The surface we looked at was a patch of helices, loops and a short stretch of strand, where charged side chains surrounded a tryptophan. It belonged to a bacterial addiction module toxin of the HicA family, and the binder covering it was a nanobody of 119 residues.

The target sequence was: MKLPRDVSGRDLVKALCRDWGYRQVHQVGSHIILQTDTPQSHRISIPDHSRLRLGTFSAILRAVAQAKRVSKDDLLRSL

The starting nanobody was: QVQLQESGGGLVQAGGSLRLSCAASGFTVSTYDNGWYRQAPGKEREFVAWIYRLGPTYYADSVKGRFTISRDNAKNTVYLQMNSLKPEDTAVYYCARLDSTLLRSTMYWGQGTQVTVSS

In silico complex, binder last:
């Protein structure tokens, strides 16, 4: 699995809200706060950067995959 | 109007099987996330199984390996196949659809179907 290098924070927010049941509940500075209630309550912070650092992007995908009980590959198909 | 109609509940002996159906109208099941929840008397509604619009599924630990969620797009119906039923599975089962936008999420519920598992 190869992570794309050009994903913006806003692109990731849109995909998570569109396909994975998140909604935007706050923005704190340059970070967009997403909440989901399915399958369980989970909150995650996404940097509103034009290009996410790969380490940050990978960590977000891992957290979402765990919370949503899906694989990183499943999430990447949404992007 | 969005409507979800459950059917297939009933009385079954422990170890038995049931298949619940959730017929949808007002939307196409393949364009939304769908799931099943259940509520036993005096308890809160709890998650059972989920199918994401993109295809992945997941299950509560208590039903994993015994229950399978699926959908039939031609019939616009979501199913829950329940095998190896236990008395603890006794509950009203509700199907659900998640309608999610950037700023809000709304869960639509069916009216429920009773499943009773006798020992």
């Amino acid at each position: 699995m190869k992570l794309p290098r050009d994903v913006s924070g806003r692109d990731l927010v849109k995909a998570l809200c569109r396909d994975w049941g998140y909604r935007q509940v706050h923005q704190v500075g340059s970070h967009i706060i997403l909440q989901t209630d399915t399958p369980q309550s989970h909150r995650i912070s996404i940097p509103d950067h034009s290009r996410l650092r790969l380490g940050t992007f990978s960590a977000i995908l891992r957290a979402v995959a765990q919370a949503k009980r899906v694989s990183k590959d499943d999430l990447l198909r949404s992007l | 109007q969005v409507q979800l109609q459950e059917s297939g509940g009933g009385l079954v002996q422990a170890g038995g099987s049931l298949r619940l159906s959730c017929a949808a109208s007002g939307f196409t099941v393949s364009t939304y996330d769908n799931g099943w929840y259940r509520q036993a008397p005096g308890k809160e509604r709890e998650f059972v199984a989920w199918i994401y619009r993109l295809g992945p599924t997941y299950y509560a630990d208590s039903v994993k390996g015994r229950f399978t969620i699926s959908r039939d797009n031609a019939k616009n119906t979501v199913y829950l196949q329940m095998n190896s039923l236990k008395p603890e599975d006794t509950a009203v089962y509700y199907c659900a659809r998640l309608d999610s936008t950037l700023l809000r999420s709304t869960m639509y519920w069916g009216q429920g179907t009773q499943v009773t598992v006798s020992s």

Residues were numbered sequentially along each chain, without any antibody numbering scheme. All structures and effects on binding were computed rather than measured. Each step made one or more replacements in the current lead, the best nanobody up to that point.

## Step 1: S100→V

We began with S100→V in CDR3, which weakened predicted affinity for the target. The serine had hydrogen-bonded to the backbone of target C17 and Y22. Valine, with no hydroxyl to offer, simply rested against target G21. Losing those bonds probably cost more than a new one between binder S105 and target R23 repaid, and the serine stayed.

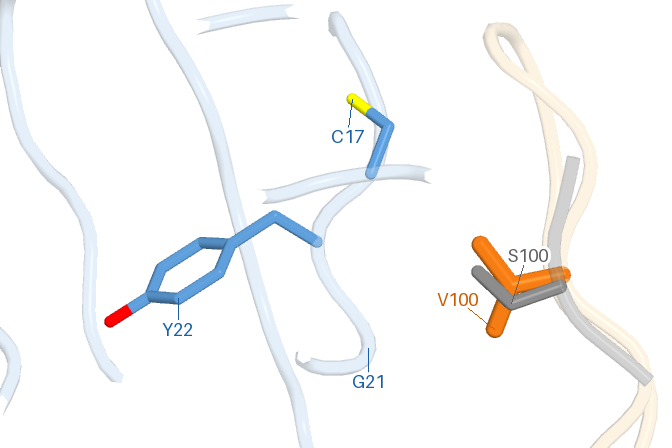
S100→V beside target C17, G21 and Y22, with the old side chain gray, the new one orange and target residues blue. Each close-up shows one of several predicted models, with close polar atoms joined by dashes; the text goes by what most predictions agree on, which may be fewer bonds.

## Step 2: L103→Y

L103→Y, further along CDR3, was predicted to favor binding. Leucine had only grazed R23 and Q24 on the target's strand, whereas tyrosine settled against Q24. A broad, flat ring plausibly covered that side chain better than a branched one could. This variant became the current lead.

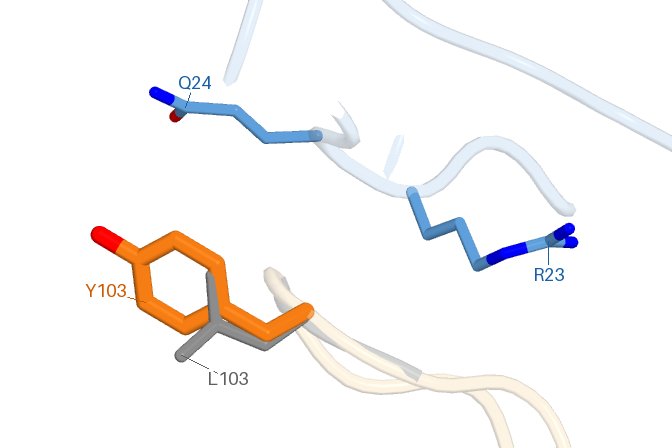
L103→Y beside target R23 and Q24.

## Step 3: N34→M and Y58→Q

As a variant of the current lead, N34→M with Y58→Q was a stronger predicted binder. Position 34, in CDR1, made no lasting contact with the target in either form. In CDR2, Q58 kept the tyrosine's contacts with target P39 and R69, and its amide added a hydrogen bond to the backbone of target K68.

Binder Y37 also bonded to the backbone of target P39, while binder F47 and L98 met target P39 and T38, respectively. A closer fit to these loops may have explained the gain, though neither replacement was tested alone. Both were carried forward.

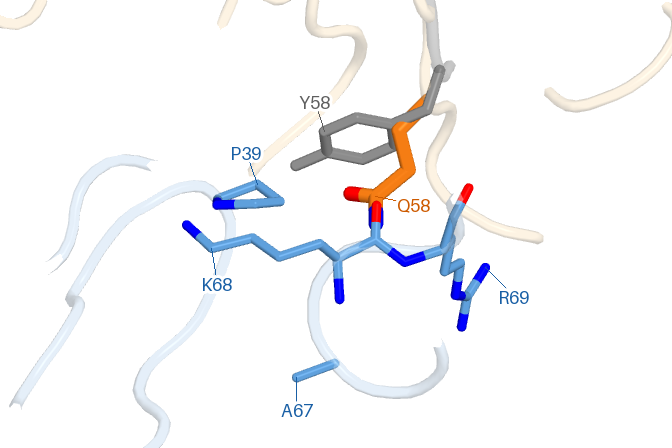
Y58→Q with target P39, A67, K68 and R69.

## Step 4: Y52→F

Our calculations indicated that Y52→F, in CDR2, disfavored complex formation. Phenylalanine still lay against target W20, K68 and V70, but lacked the hydroxyl that had bonded to the K68 backbone. Binder Y37, L98 and M107 also lost contacts at target T38 and P39. The hydroxyl seemed to help seat this lead, and tyrosine was retained.

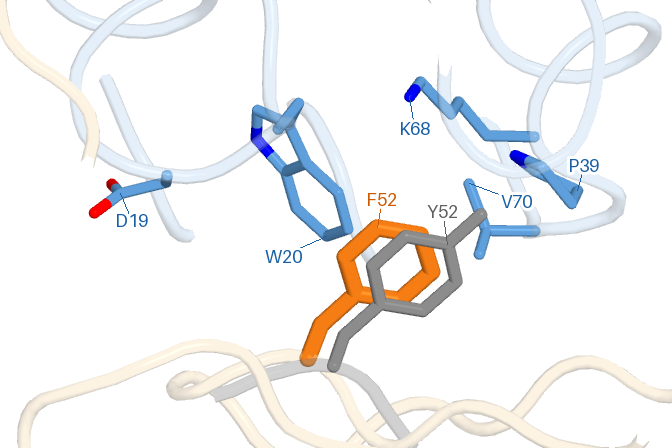
Y52→F among target W20, K68 and V70.

## Step 5: Y52→R, L54→W and S100→R

The combination of Y52→R, L54→W and S100→R was flagged as probably far looser than the current lead in the modelling. Binder Y52 had covered target W20, K68 and V70, binder L54 had met target D19 and W20, and binder S100 by now only skimmed the surface. No reliable arrangement emerged for the variant, so there were no new contacts to explain the result. All three replacements were dropped.

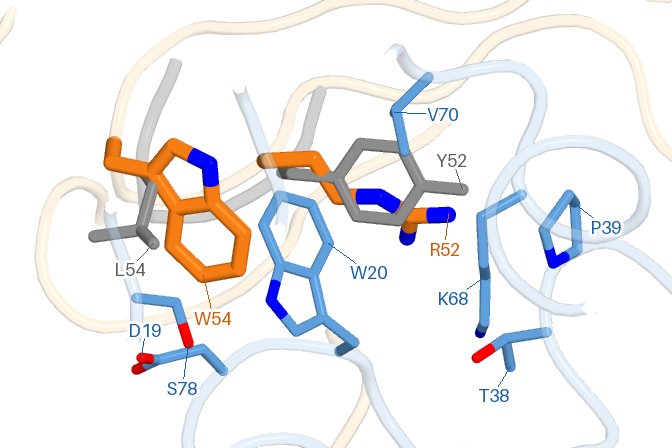
Y52→R and L54→W, laid onto the earlier design's pose, near target D19, W20, K68 and V70.

## Step 6: S100→M

In the S100→M variant, predicted recognition of the target was poorer than in the current lead. Methionine lay along target G21, Y22 and R23, touching more than serine had, but binder Y37 lost its bond to the backbone of target P39. As with valine, a nonpolar side chain appeared ill suited to a site offering backbone hydrogen bonds. The lead was unchanged.

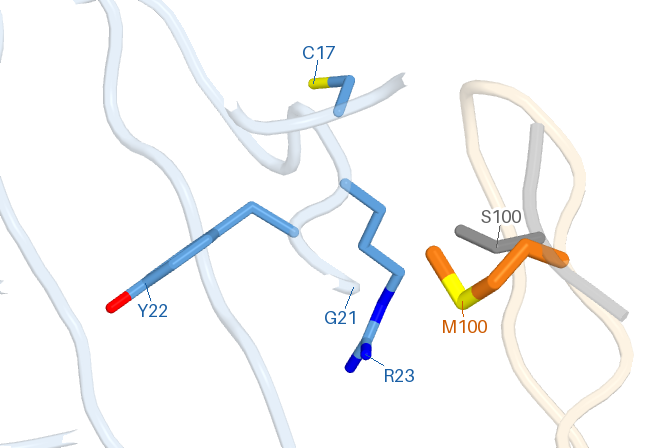
S100→M beside target C17, G21, Y22 and R23.

## Step 7: Y52→R and Y103→E

Next came Y52→R with Y103→E, which greatly weakened predicted affinity. Charged side chains replaced two rings, one lying on target W20, K68 and V70 and the other on target Q24, and the variant could not be placed with any certainty. Arginine may have been a poor match for a largely nonpolar patch beside a lysine, but it was never tried alone. Neither replacement was kept.

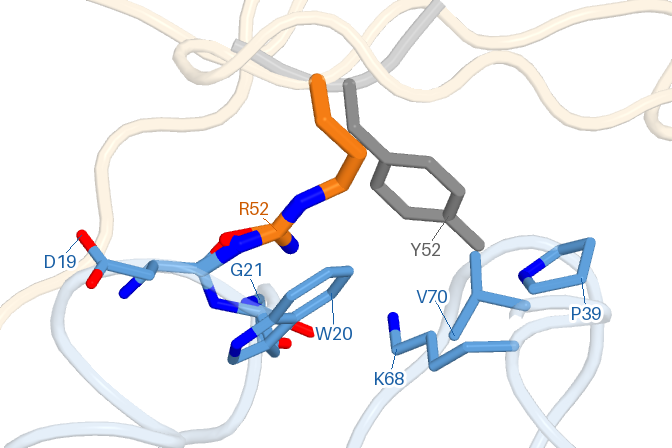
Y52→R near target W20, K68 and V70.

## Step 8: P56→A and R104→T

P56→A in CDR2 and R104→T in CDR3 together had a roughly neutral influence on computed binding. Alanine kept proline's contact with target D74 and added target W20 and V70, while position 104 only brushed target R23 either way. Perhaps offsetting those gains, binder L54 left target W20 and binder Y37 lost its bond to target P39. The current lead stood.

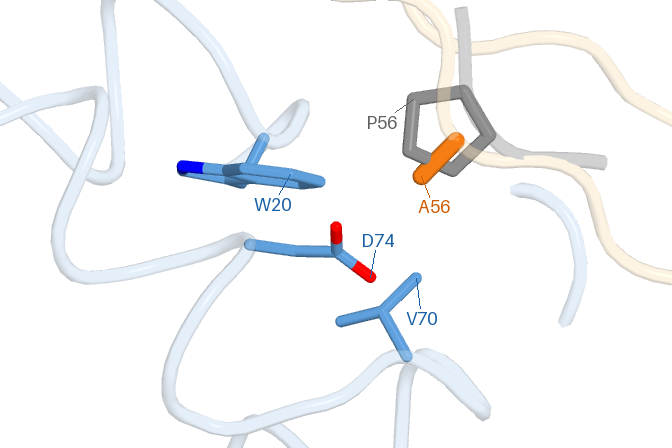
P56→A with target W20, V70 and D74.

## Step 9: D33→I, D99→V and R104→T

The variant carrying D33→I, D99→V and R104→T was predicted to be a stronger binder. In CDR1, D33 had hovered at the edge of target D19 and G21, whereas isoleucine leaned on target W20. Position 99 made no persistent contact, and position 104 remained marginal.

Binder Y37 and W50 now hydrogen-bonded to target T38, although Y37 and binder Y52 gave up their bonds to the target's backbone. Trading an acid near another acid for a nonpolar contact was a plausible benefit, but the credit belonged to the set. All three entered the lead.

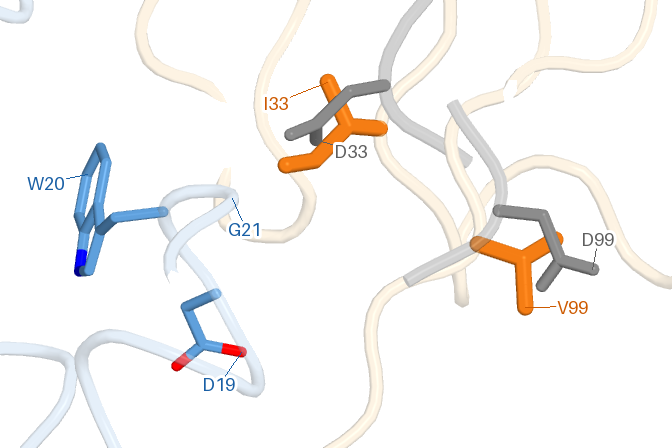
D33→I and D99→V, shown with target D19, W20 and G21.

## Step 10: R53→G, L54→Y and S100→N

The prediction flagged R53→G, L54→Y and S100→N together as probably much looser than the current lead. Binder R53 had formed a salt bridge with target D19, despite the like charge of target R18 nearby. Binder L54 had touched target S78, and binder S100 had made only glancing contact. Glycine could not supply that bridge, but without a trustworthy structure the cause remained open. The variant was set aside.

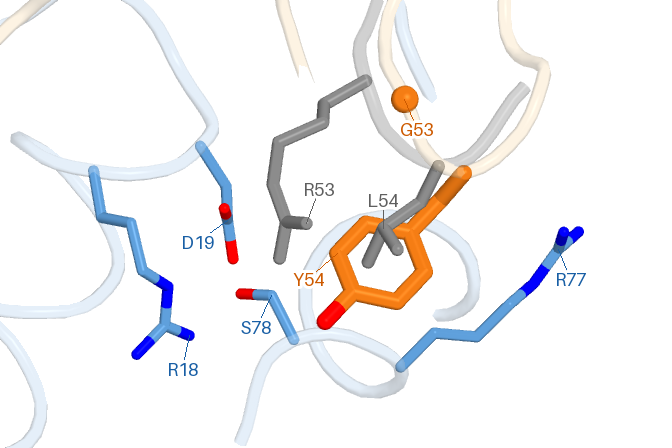
R53→G and L54→Y near target R18, D19, R77 and S78.

## Step 11: P56→A, Q58→E and S105→T

With P56→A, Q58→E and S105→T, modelled recognition was far poorer than in the current lead. Alanine preserved the contacts with target W20 and D74, and position 105 stayed peripheral. Glutamate, however, kept only target P39, losing target K68 and R69. Unlike glutamine, it could not donate a hydrogen bond to a backbone carbonyl, which may have contributed. None of the three was retained.

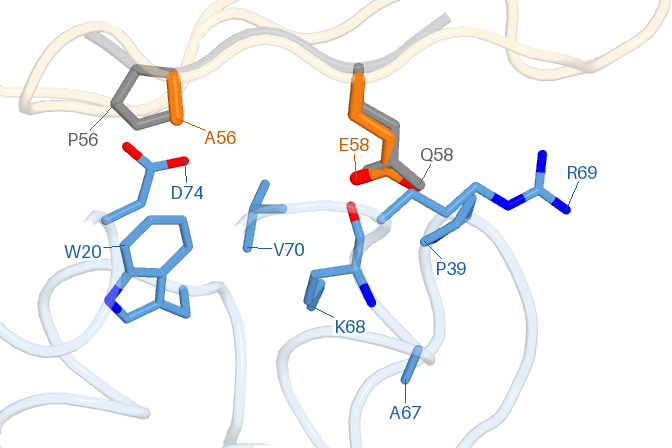
Q58→E and P56→A with target W20, P39, K68, R69 and D74.

## Step 12: W50→H and R53→D

Our calculations indicated that W50→H with R53→D, both in CDR2, strongly disfavored complex formation. Histidine still touched target T38 but lost tryptophan's hydrogen bond to it. Aspartate turned the salt bridge with target D19 into a meeting of negative charges. Binder Y37 and Y52 lost contacts too. Repulsion and missing hydrogen bonds could both have mattered, and the lead stayed as it was.

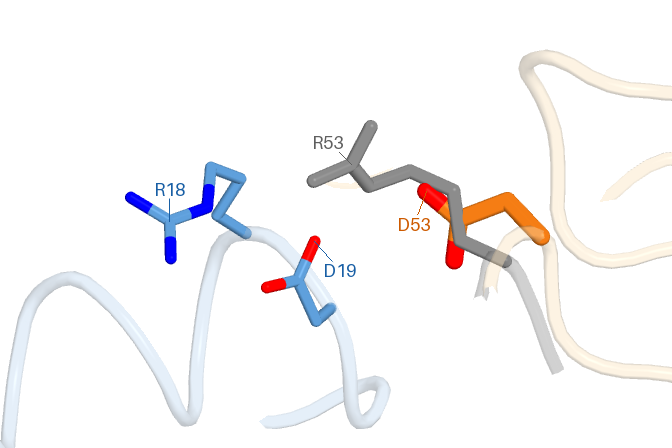
R53→D beside target R18 and D19.

## Step 13: Y52→S and L102→Y

Then came Y52→S with L102→Y, which sharply lowered expected affinity. Serine scarcely reached target D19 and W20, giving up the ring's broad contact. At position 102, leucine had shared a backbone-to-backbone hydrogen bond with target Q24. Tyrosine instead bonded to target R10 and Q24 and lay against target V13, Q24 and I32.

The whole nanobody shifted, and its Q58 lost target P39 and the bond to target K68. The new contacts apparently could not make up for the old ones, and the pair was discarded.

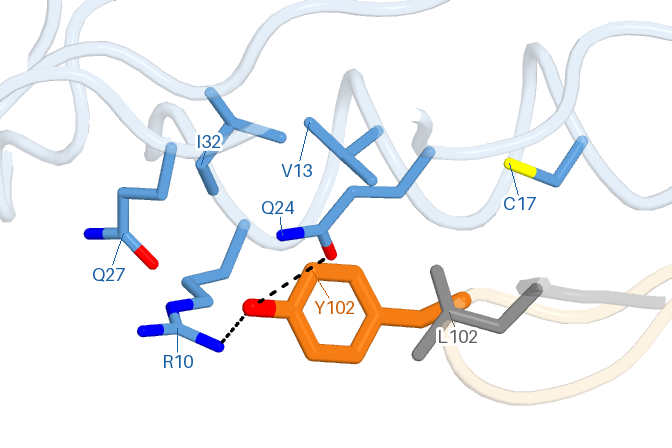
L102→Y among target R10, V13, Q24 and I32.

## Step 14: T31→D and Y103→F

T31→D in CDR1 and Y103→F in CDR3 had about a neutral influence on predicted binding. Position 31 had no stable contact before or after, and phenylalanine rested on target Q24 as tyrosine had. This suggested that the ring mattered more than the hydroxyl at 103. The lead kept T31 and Y103.

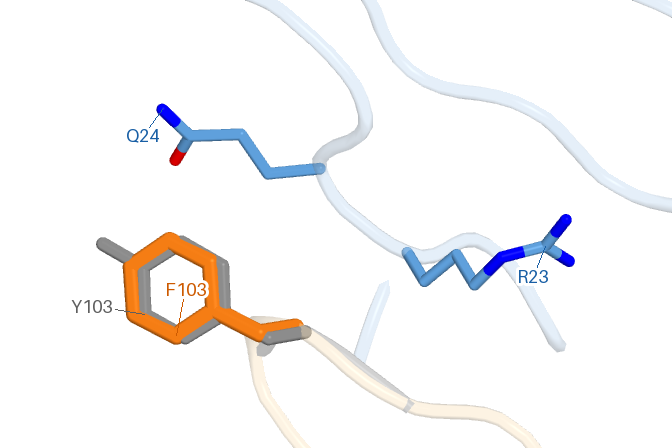
Y103→F beside target R23 and Q24.

## Step 15: P56→A, Q58→E and S100→N

As a variant of the current lead, P56→A with Q58→E and S100→N was a weaker predicted binder. Alanine kept target W20 but lost target D74. Glutamate exchanged the backbone bond at target K68 for a salt bridge with that residue and a hydrogen bond to target T38. Asparagine bonded to the backbone of target C17 and Y22, which serine had been merely brushing.

Against these gains, binder Y37 lost its bond to target T38, and binder Y52 traded its packing against target K68 and V70 for a hydrogen bond to K68. That rearrangement may have outweighed the salt bridge. The lead held.

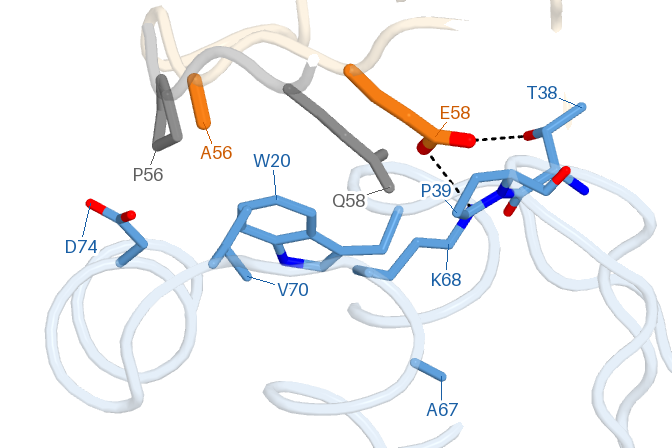
Q58→E and P56→A with target W20, T38, P39, K68 and D74.

## Step 16: P56→A and S100→N

Our calculations indicated that P56→A with S100→N favored complex formation. Alanine maintained proline's contacts with target W20 and D74. Asparagine, longer than serine, rested on target G21 and hydrogen-bonded to the backbone of target Y22, while binder L54 picked up target R77. The backbone bond was a likely contributor, though not isolated, and both replacements joined the lead.

This variant differed from the previous one only at position 58, so the predictions here clearly preferred glutamine to glutamate.

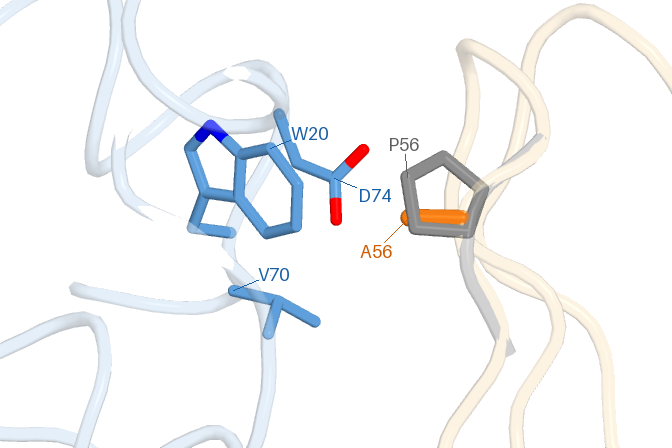
P56→A beside target W20, V70 and D74.

## Step 17: A56→R and L102→H

A56→R with L102→H was flagged as probably far looser than the current lead in the prediction. Arginine kept alanine's contacts and added a salt bridge to target D74. Histidine reached target V13 and I32 and bonded to target Q24, but leucine's backbone pairing with Q24 disappeared. Binder Y37, F47 and Y52 also lost contacts with target T38, P39 and V70, respectively. The larger side chains may have unseated the wider interface, and neither was kept.

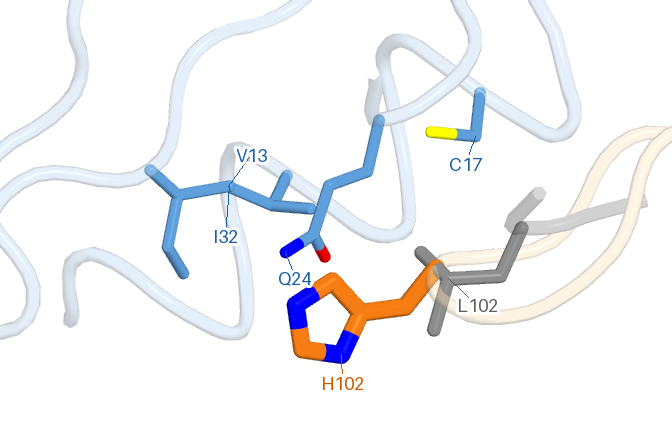
L102→H among target V13, C17, Q24 and I32.

## The resulting design

The best design overall came from step 16, with a confidently modelled interface and far better predicted binding than the start. It carried D33→I, N34→M, P56→A, Y58→Q, D99→V, S100→N, L103→Y and R104→T.

Its sequence was: QVQLQESGGGLVQAGGSLRLSCAASGFTVSTYIMGWYRQAPGKEREFVAWIYRLGATQYADSVKGRFTISRDNAKNTVYLQMNSLKPEDTAVYYCARLVNTLYTSTMYWGQGTQVTVSS

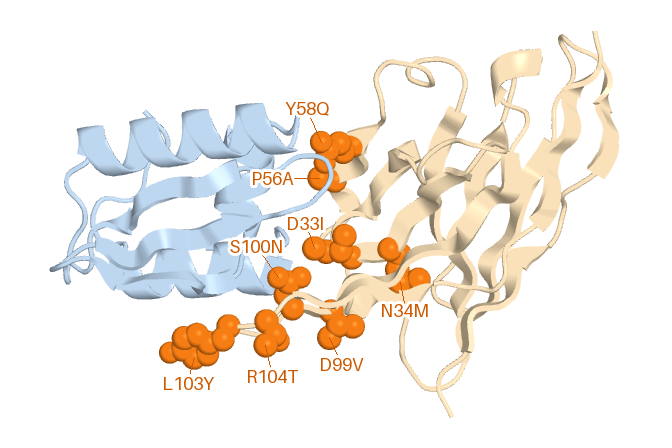
The whole final complex, with the target pale blue, the binder pale orange and side chains that differ from the start as orange spheres.

So what did this target want from a binder? The predictions favored covering target W20 with a tyrosine at binder position 52, accompanied by nonpolar I33 and a compact residue at 56. They favored arginine at 53 opposite target D19, and neutral glutamine at 58 bonding to the backbone of target K68. Binder Y37, F47 and W50 held the target's loop at T38 and P39, and binder D61 paired with target R69. In CDR3, the preferred pattern was a small hydrogen-bonding side chain at 100, leucine at 102 with its backbone paired to target Q24, and an aromatic ring at 103.

The predictions argued against valine or methionine at binder position 100, phenylalanine at 52 and glutamate at 58. With less certainty, since these came only in combinations, they also argued against removing the ring at 52 or the positive charge at 53, and against arginine at 56 or a ring at 102. Above all, they favored new contacts that left the nanobody well seated across the rest of the site.